User: The target is a DUF4318 domain-containing protein from Eubacteriales.

Target sequence: MFKKAFWVPYDESDTYPTVAKAHQAISKYCEENGYPYSFNGDDEVAINGKLYEIYRGYESGSRGNYGIKCREK

Starting antibody Fv, with heavy (HC) and light (LC) chains each numbered sequentially: VH: QVQLVQSGAEVKKPGSSVKVSCKASGYTFSSYTMSWVRQAPGQGLEWMGRIITINDFANYAQKFQGRVTITADKSTSTAYMELSSLRSEDTAVYYCARDLEEIGLEDQLEYWGQGTTVTVSS VL: QSVLTQPPSASGTPGQRVTISCSGSSSIFDGYDVNWYQQLPGTAPKLLIYDDNKRGRGVPDRFSGSKSGTSASLAISGLQSEDEADYYCAATDFRTPALVFGGGIKLTVL

Predicted starting complex, target first:
């Protein structure tokens, strides 16, 4: 069974997402949608009561752009 | 046992507003997201929006943005959906529904109210 | 508005196995879990299948769900007359966010 995951909106799709840019994009997404969130280091975030691992890199199936993905742990 | 009891049927004129209530019991109201779903006669299900009861933040389907307001009263464990500028195509059964799990990002509607029929006619 | 596509109807006879389908648009396909709702005539919907293949409360094991790619299926084995209902697939689009329902499929038991 695959764990649930989603791509976070990331406006700078031609730029590799640094930790700072990923946290900024995740923070913007959560604040716009009213989700409580907290980061636990570089690669983990709690969003609305669930823990996610943060992937930063190439977005498969999206014209070769970079993206940020949260995968439920 | 979880129950969602909705307010009674409404007949409204075009251009007016309707506010439907959904009283929850049998669980901790502030721990679960509440959604509103409607169904026009002979039509499918249509999600209208939800309220995250822990912080009172509501999300709305784009189609209803600007016309719908979803609120909650924690002291009475009651959710409300208000739809304004009513048209004949807003004639439908309106349901409240609670998520399966405590707070999360996915909407999986486990418990449903009995439905409230709203008829919009001149 | 539905971005999930279902055939308008399906039919079967008692005791048979019926499979009904749901397909999603490419715009919401990744990370997408599918839920199924059953709606008997004149009643509120019931959560039948969640997280692609998990049965809801009180749902018999003759109901099963599966997903492959952007297509999901609900299978009903040992079809019974009381299975005559409307069936909706649904999923959360995390980007908006919004719950999206398919158009529904009427299952007739002949």
């Amino acid at each position: 069974m695959f764990k649930k995951a989603f791509w976070v909106p990331y406006d700078e799709s031609d730029t590799y997402p640094t930790v700072a840019k990923a946290h900024q994009a995740i923070s913007k997404y959560c604040e716009e949608n009213g989700y409580p969130y907290s980061f636990n280091g570089d690669d983990e975030v709690a969003i609305n009561g669930k823990l996610y691992e943060i992937y930063r890199g190439y977005e498969s199936g999206s014209r070769g752009n970079y993206g940020i993905k949260c995968r439920e742990k | 046992q979880v129950q969602l009891v909705q307010s009674g049927a409404e007949v409204k004129k075009p251009g007016s507003s309707v506010k439907v209530s959904c009283k929850a019991s049998g669980y901790t109201f502030s721990s679960y997201t509440m959604s509103w779903v409607r169904q026009a006669p002979g039509q499918g299900l249509e999600w209208m929006g939800r309220i995250i009861t822990i912080n009172d933040f509501a999300n709305y389907a784009q189609k209803f943005q600007g016309r719908v307001t979803i609120t909650a009263d924690k002291s009475t464990s009651t959710a409300y959906m208000e739809l304004s500028s009513l048209r004949s195509e807003d004639t439908a059964v309106y349901y409240c529904a609670r998520d399966l799990e405590e707070i999360g990002l996915e909407d999986q509607l486990e418990y449903w109210g009995q439905g409230t029929t709203v008829t919009v006619s001149s | 508005q539905s971005v999930l596509t279902q055939p308008p109807s399906a039919s079967g006879t008692p005791g048979q196995r019926v499979t009904i389908s749901c397909s999603g648009s490419s715009s919401i396909f990744d990370g997408y879990d599918v839920n199924w709702y059953q709606q008997l005539p004149g009643t509120a919907p019931k959560l039948l299948i969640y997280d692609d293949n998990k049965r809801g409360r009180g749902v018999p094991d003759r109901f099963s769900g599966s997903k492959s790619g952007t297509s999901a299926s609900l299978a009903i084995s040992g079809l019974q007359s009381e299975d005559e209902a409307d069936y909706y697939c649904a999923a959360t689009d995390f980007r908006t966010p919004a719950l999206v329902f398919g158009g529904g499929i009427k299952l007739t038991v002949l």

Reply: None of these binders has been made or tested; all structures and binding effects are predictions.

User: The first candidate combines HC p.Glu106Phe, HC p.Gln108Asp and LC p.Pro97Arg. Glu106 forms a salt bridge with target Lys4, which Gln108 grazes, and Pro97 rests on target Asn33. Does it bind more poorly than the start, as my colleague thinks?

Reply: Yes, predicted binding is weaker, so the start stays. No reliable pose emerges to show which swap is responsible.

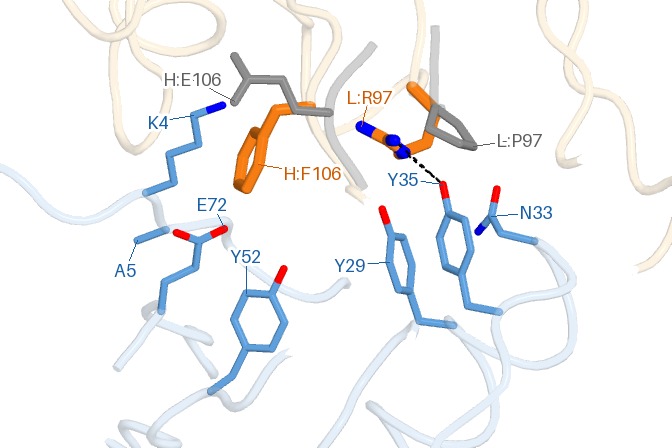
HC p.Glu106Phe and LC p.Pro97Arg, with old side chains gray, new ones orange, and target residues, including Lys4 and Asn33, blue. Dashes in these pictures mark polar contacts in a single prediction; the text counts only contacts that most of the models share.

User: Do HC p.Ala58Thr, HC p.Leu105Ile and LC p.Pro97Arg bring stronger binding? Ala58 has no steady contact, while Leu105 nestles among target Phe6, Tyr35, Ile47 and Tyr52.

Reply: No, modelled binding weakens, and the new contacts are uncertain. Isoleucine branches nearer the backbone than leucine and may fit that hydrophobic patch differently, but its effect isn't isolated.

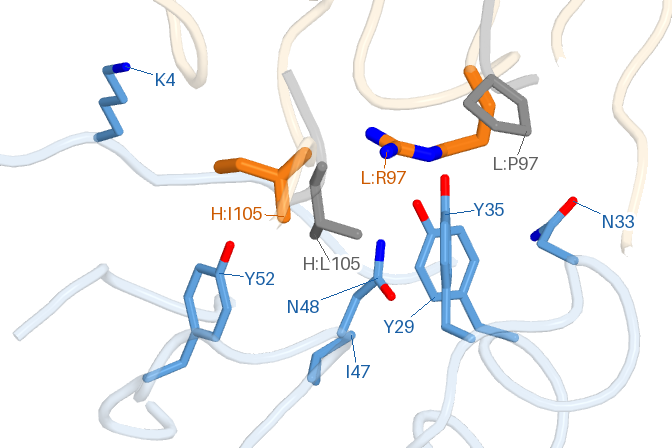
HC p.Leu105Ile and LC p.Pro97Arg, overlaid on the earlier pose, with target Asn33, Tyr35 and Ile47.

User: How well does it bind after HC p.Leu105Ile, LC p.Tyr50Trp and LC p.Pro97Arg? LC Tyr50 is a framework residue without lasting target contact.

Reply: Probably less well than the start, by prediction. The pose is unresolved, though every candidate so far shares LC Arg97, making it a suspect.

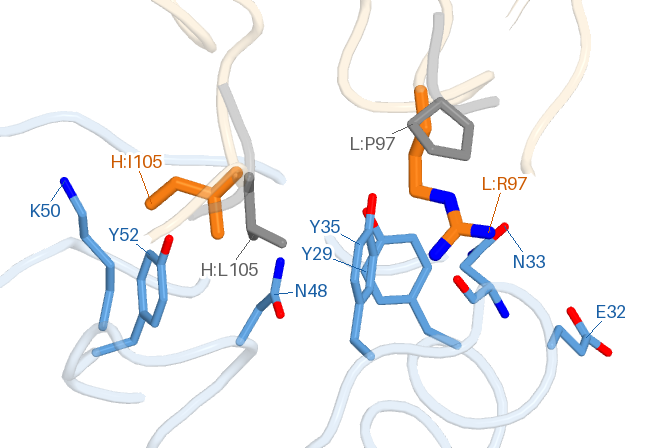
HC p.Leu105Ile and LC p.Pro97Arg, overlaid on the earlier pose, with target Glu32, Asn33 and Tyr35.

User: What is the effect of HC p.Ile103Leu, HC p.Leu105Ile and LC p.Gly56Pro? Ile103, in CDR-H3, leans on target Asn48; Gly56, in CDR-L2, has no regular partner.

Reply: Negative, in the model. There is no dependable pose to explain it, but LC Pro97 is intact, so arginine there cannot account for every setback.

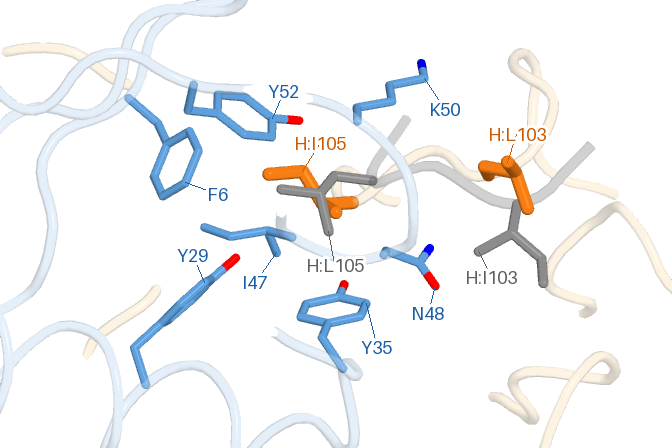
HC p.Ile103Leu and HC p.Leu105Ile with target Phe6, Tyr35 and Asn48.

User: Predict how LC p.Pro97Arg alone affects complex formation, given that proline's contact with target Asn33.

Reply: Complex formation is predicted to be disfavoured, with no clear pose, and the start remains best. Proline restrains the backbone, so CDR-L3 may struggle with a long, flexible replacement in these surroundings.

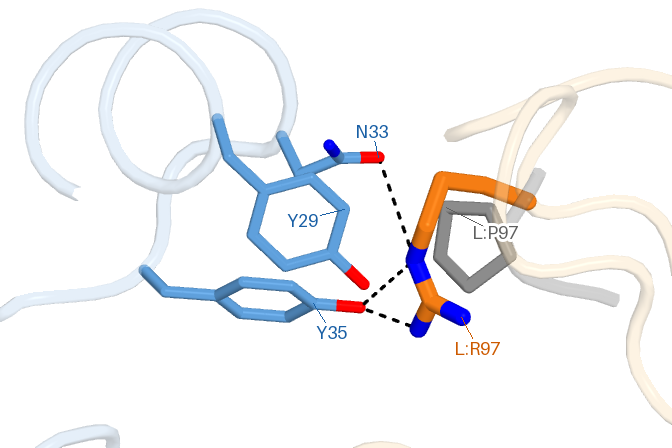
LC p.Pro97Arg with target Tyr29, Asn33 and Tyr35.

User: Evaluate the effect on affinity of HC p.Ile103Thr, LC p.Asp33Gln and LC p.Thr96His. Ile103 touches target Asn48, Asp33 in CDR-L1 salt-bridges target Lys4, and Thr96 brushes target Asn33.

Reply: Predicted affinity increases, and all three swaps carry forward. HC Thr103 lies against target Gly49 and Lys50, and HC Gly104 gains a backbone-to-backbone hydrogen bond with target Asn48. LC Gln33 touches target Lys4 without the salt bridge, and LC His96 makes no steady contact. The smaller threonine may let CDR-H3 settle closer, although no swap can take sole credit.

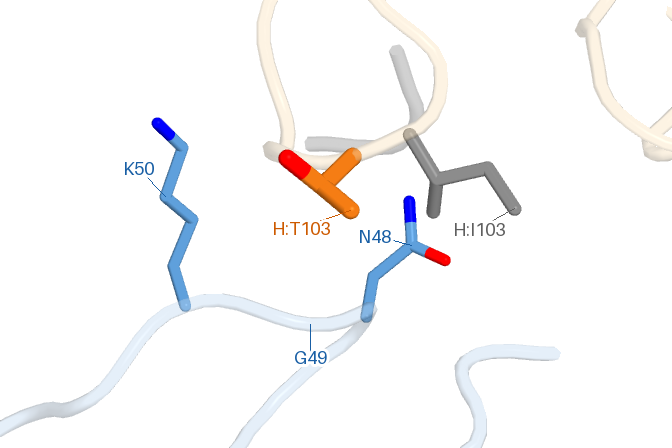
HC p.Ile103Thr with target Asn48, Gly49 and Lys50.

User: HC p.Glu106Phe replaces a CDR-H3 glutamate paired with target Lys4. Is my colleague right that it binds more poorly than the best design so far?

Reply: No, computed binding is comparable, and the swap isn't kept. Phe106 sits against target Lys4 and Phe6, while HC Glu101 moves its salt bridge from target Lys50 to Lys4, approaching the like-charged target Glu72. The added packing may offset that repulsion and some packing lost elsewhere.

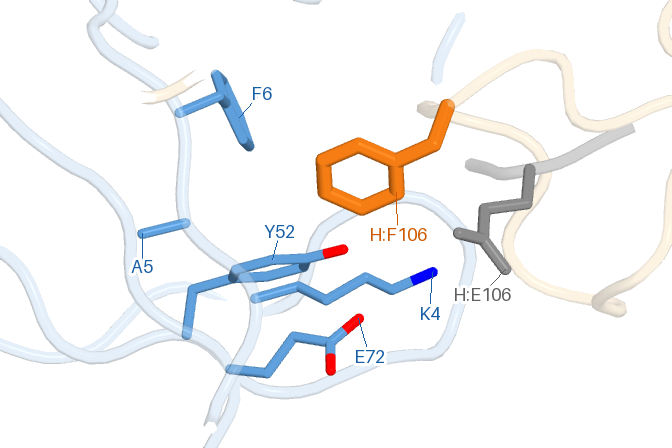
HC p.Glu106Phe with target Lys4, Phe6 and Glu72.

User: Do HC p.Asn55His, LC p.Asp30Tyr and LC p.Phe94Tyr strengthen binding? Asn55 hydrogen-bonds to target Gly34's backbone, and Asp30 skims target Ala5. Phe94 contacts target Phe6, and its backbone bonds to target Tyr29.

Reply: No, predicted binding weakens sharply. All three side chains grow, so crowding is plausible, but there is no trustworthy pose to confirm it.

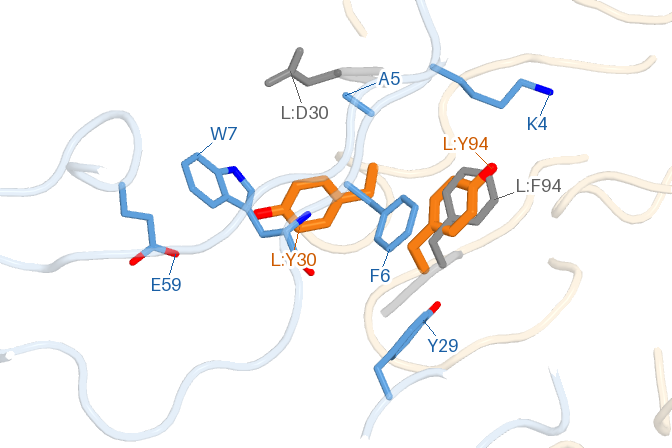
LC p.Asp30Tyr and LC p.Phe94Tyr, overlaid on the earlier pose, with target Ala5, Phe6 and Tyr29.

User: How well does it bind after HC p.Arg50Leu, HC p.Thr103Ile and LC p.Tyr32Thr? Arg50 lies against target Tyr35 and hydrogen-bonds to it, Thr103 meets target Gly49 and Lys50, and Tyr32 grazes target Ala5 and Phe6.

Reply: Far less well than the best design so far, the prediction suggests, with no settled pose. Leucine cannot supply arginine's hydrogen bond, and isoleucine undoes an adopted swap; either could contribute.

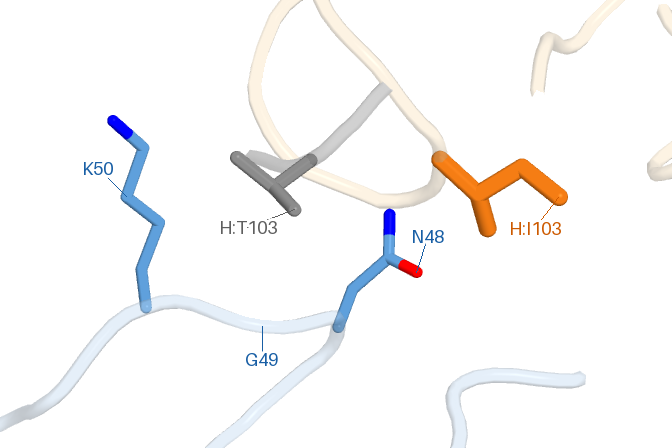
HC p.Thr103Ile, overlaid on the earlier pose, with target Asn48, Gly49 and Lys50.

User: What is the effect of HC p.Arg50Lys, at that same CDR-H2 contact with target Tyr35?

Reply: Positive, as modelled, and it joins the best design so far. HC Lys50 keeps the hydrogen bond to Tyr35 but not the packing. A slimmer donor may fit more easily, though the contacts alone don't explain the gain.

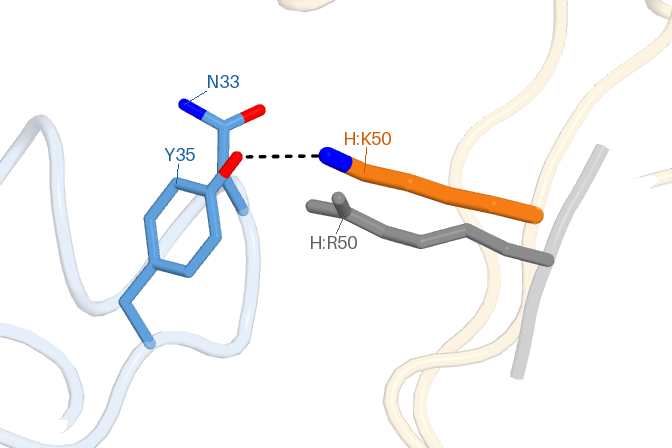
HC p.Arg50Lys with target Asn33 and Tyr35.

User: Predict complex formation with LC p.Pro97Arg on this updated design, where Pro97 still meets target Asn33.

Reply: It is predicted to be strongly disfavoured, and the contacts can't be placed. The swaps adopted so far apparently do not help accommodate arginine.

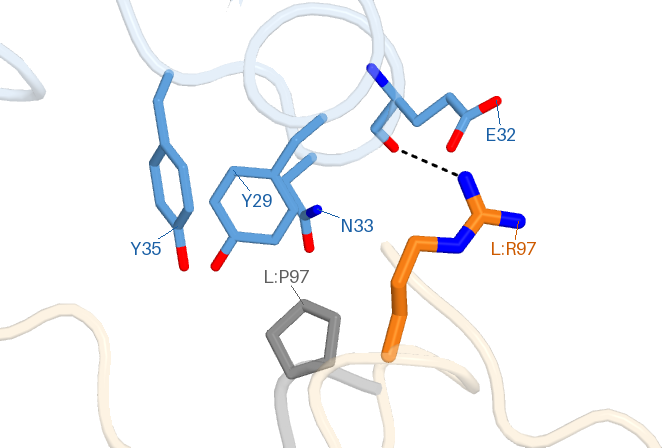
LC p.Pro97Arg with target Tyr29, Glu32 and Asn33.

User: Take HC p.Thr103Leu, HC p.Leu105Ile and LC p.Pro97Arg. Thr103 now touches target Asn48, Gly49 and Lys50, and Leu105 touches target Phe6, Tyr35 and Ile47. Is binding poorer, as my colleague thinks?

Reply: Yes, it is expected to be much poorer. Without a credible pose, the three effects can't be separated.

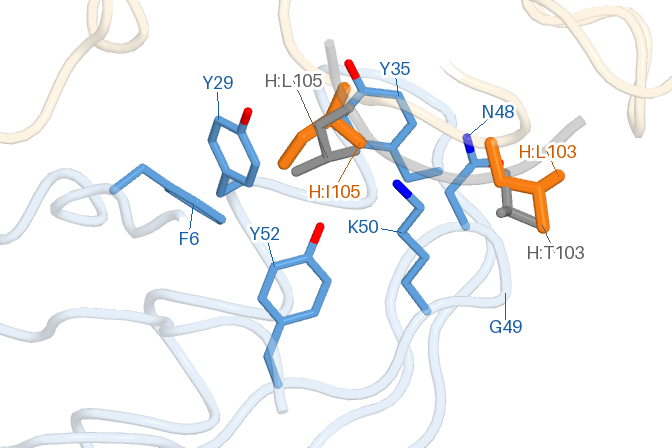
HC p.Thr103Leu and HC p.Leu105Ile with target Phe6, Tyr35 and Gly49.

User: Does HC p.Thr103Leu alone, beside target Asn48 to Lys50, give stronger binding than the best design so far?

Reply: No, computed binding falls steeply. The geometry is uncertain, but this candidate isolates the position. That turn in the target seems to prefer small, polar threonine to a larger hydrophobic residue, consistent with the isoleucine results.

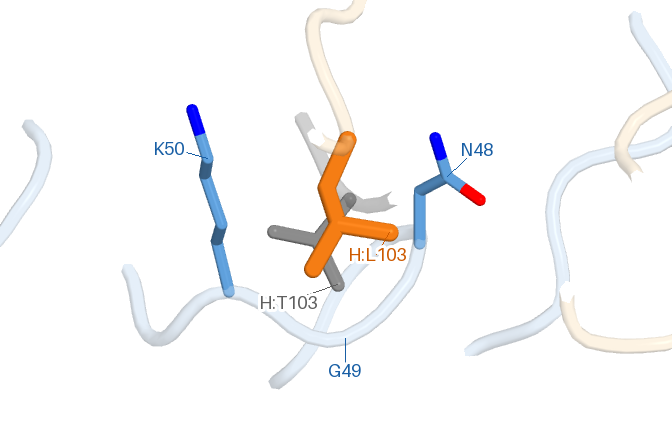
HC p.Thr103Leu with target Asn48, Gly49 and Lys50.

User: How well does it bind after HC p.Asn55Asp, LC p.Asp30Gly and LC p.Arg95Asn? Asn55 bonds to target Gly34's backbone, Asp30 now hydrogen-bonds to target Trp7, and Arg95 lightly touches target Trp7, Pro9 and Tyr29.

Reply: Probably far less well; the prediction yields no convincing pose. Aspartate lacks asparagine's hydrogen-bond donor, and the earlier histidine has a different shape, so the amide may matter. Neither replacement appears alone, however.

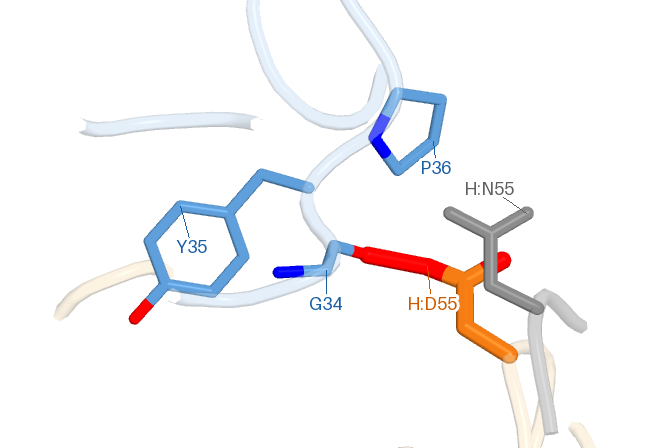
HC p.Asn55Asp with target Gly34, Tyr35 and Pro36.

User: What is the effect of LC p.Tyr32Val? This CDR-L1 tyrosine currently rests against target Phe6.

Reply: Neutral, by prediction, so tyrosine stays. Val32 only just reaches target Ala5, and HC Glu106 loses its salt bridge with target Lys4. Neither the ring nor that bridge seems essential here.

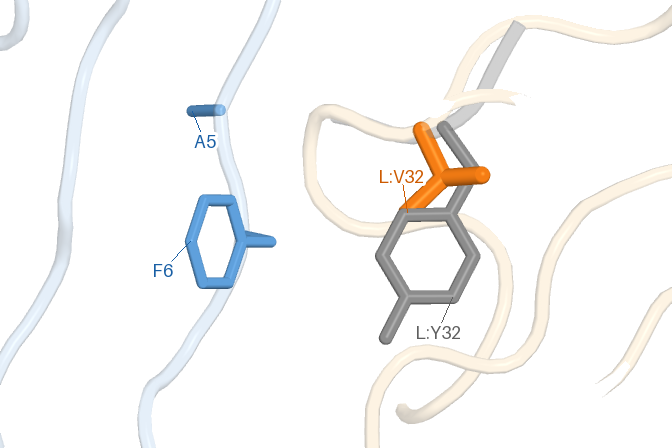
LC p.Tyr32Val with target Ala5 and Phe6.

User: Predict complex formation with HC p.Leu105Ile, HC p.Glu106Phe and LC p.Pro97Arg. Leu105 contacts target Phe6, Tyr35 and Ile47; Glu106 pairs with target Lys4 but lies near target Glu72; Pro97 touches target Asn33.

Reply: Complex formation is predicted to be favoured, and all three are kept. HC Ile105 meets target Phe6, Tyr35 and Asn48, and HC Phe106 covers target Lys4, Ala5 and Phe6. LC Arg97 touches target Asn33 and salt-bridges target Glu32. Target Lys4 gains a hydrogen bond from HC Gln108 and a salt bridge from HC Glu101, which now sits near target Glu72. The backbone hydrogen bonds from HC Gly104 to target Asn48 and LC Phe94 to target Tyr29 disappear.

The swaps appear to cooperate, since Arg97 alone is unfavourable and Phe106 alone is neutral on an earlier design. Perhaps the reshaped CDR-H3 shifts the fit enough for arginine to reach its partner.

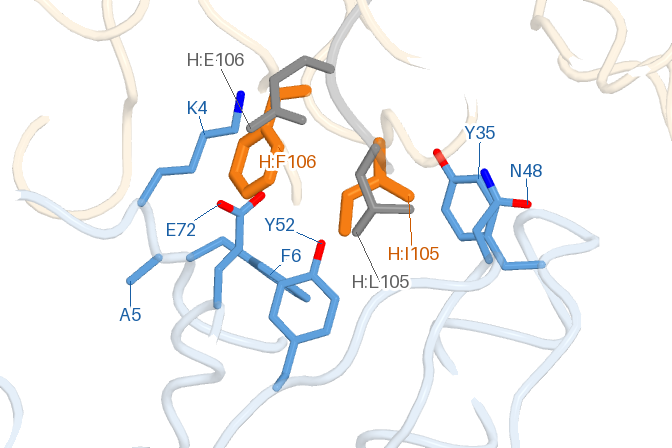
HC p.Leu105Ile and HC p.Glu106Phe with target Lys4, Phe6 and Tyr35.

User: Which design is best overall?

Reply: That last candidate: VH: QVQLVQSGAEVKKPGSSVKVSCKASGYTFSSYTMSWVRQAPGQGLEWMGKIITINDFANYAQKFQGRVTITADKSTSTAYMELSSLRSEDTAVYYCARDLEETGIFDQLEYWGQGTTVTVSS VL: QSVLTQPPSASGTPGQRVTISCSGSSSIFDGYQVNWYQQLPGTAPKLLIYDDNKRGRGVPDRFSGSKSGTSASLAISGLQSEDEADYYCAATDFRHRALVFGGGIKLTVL

It carries HC p.Arg50Lys, p.Ile103Thr, p.Leu105Ile and p.Glu106Phe, plus LC p.Asp33Gln, p.Thr96His and p.Pro97Arg. Its predicted binding is far better than the start's, with moderate confidence in the modelled interface.

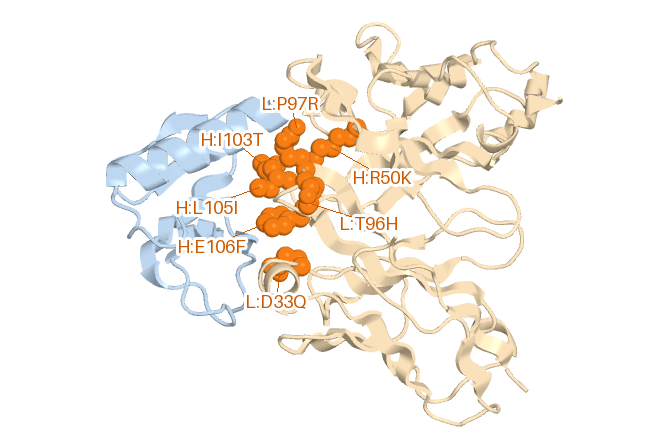
The whole final complex, with the target pale blue, the binder pale orange, and side chains that differ from the start as orange spheres.

User: What does this target want from a binder?

Reply: The predictions favour hydrophobic side chains around target Phe6 and Tyr35, supplied by HC Ile52, Ile105 and Phe106 and LC Phe94. They favour small, polar threonine at HC 103 and lysine at HC 50 to hydrogen-bond with target Tyr35, while HC Asn55 holds the backbone of target Gly34. Target Lys4 takes acidic partners, HC Glu101 and LC Asp51, and target Asp11 and Glu32 take basic ones, LC Arg95 and Arg97.

They argue against leucine at HC 103 and, less certainly, against disturbing the hydrogen bonds at HC 50 and 55. LC Arg97 is best avoided on its own, as it is favoured only alongside both HC Ile105 and HC Phe106.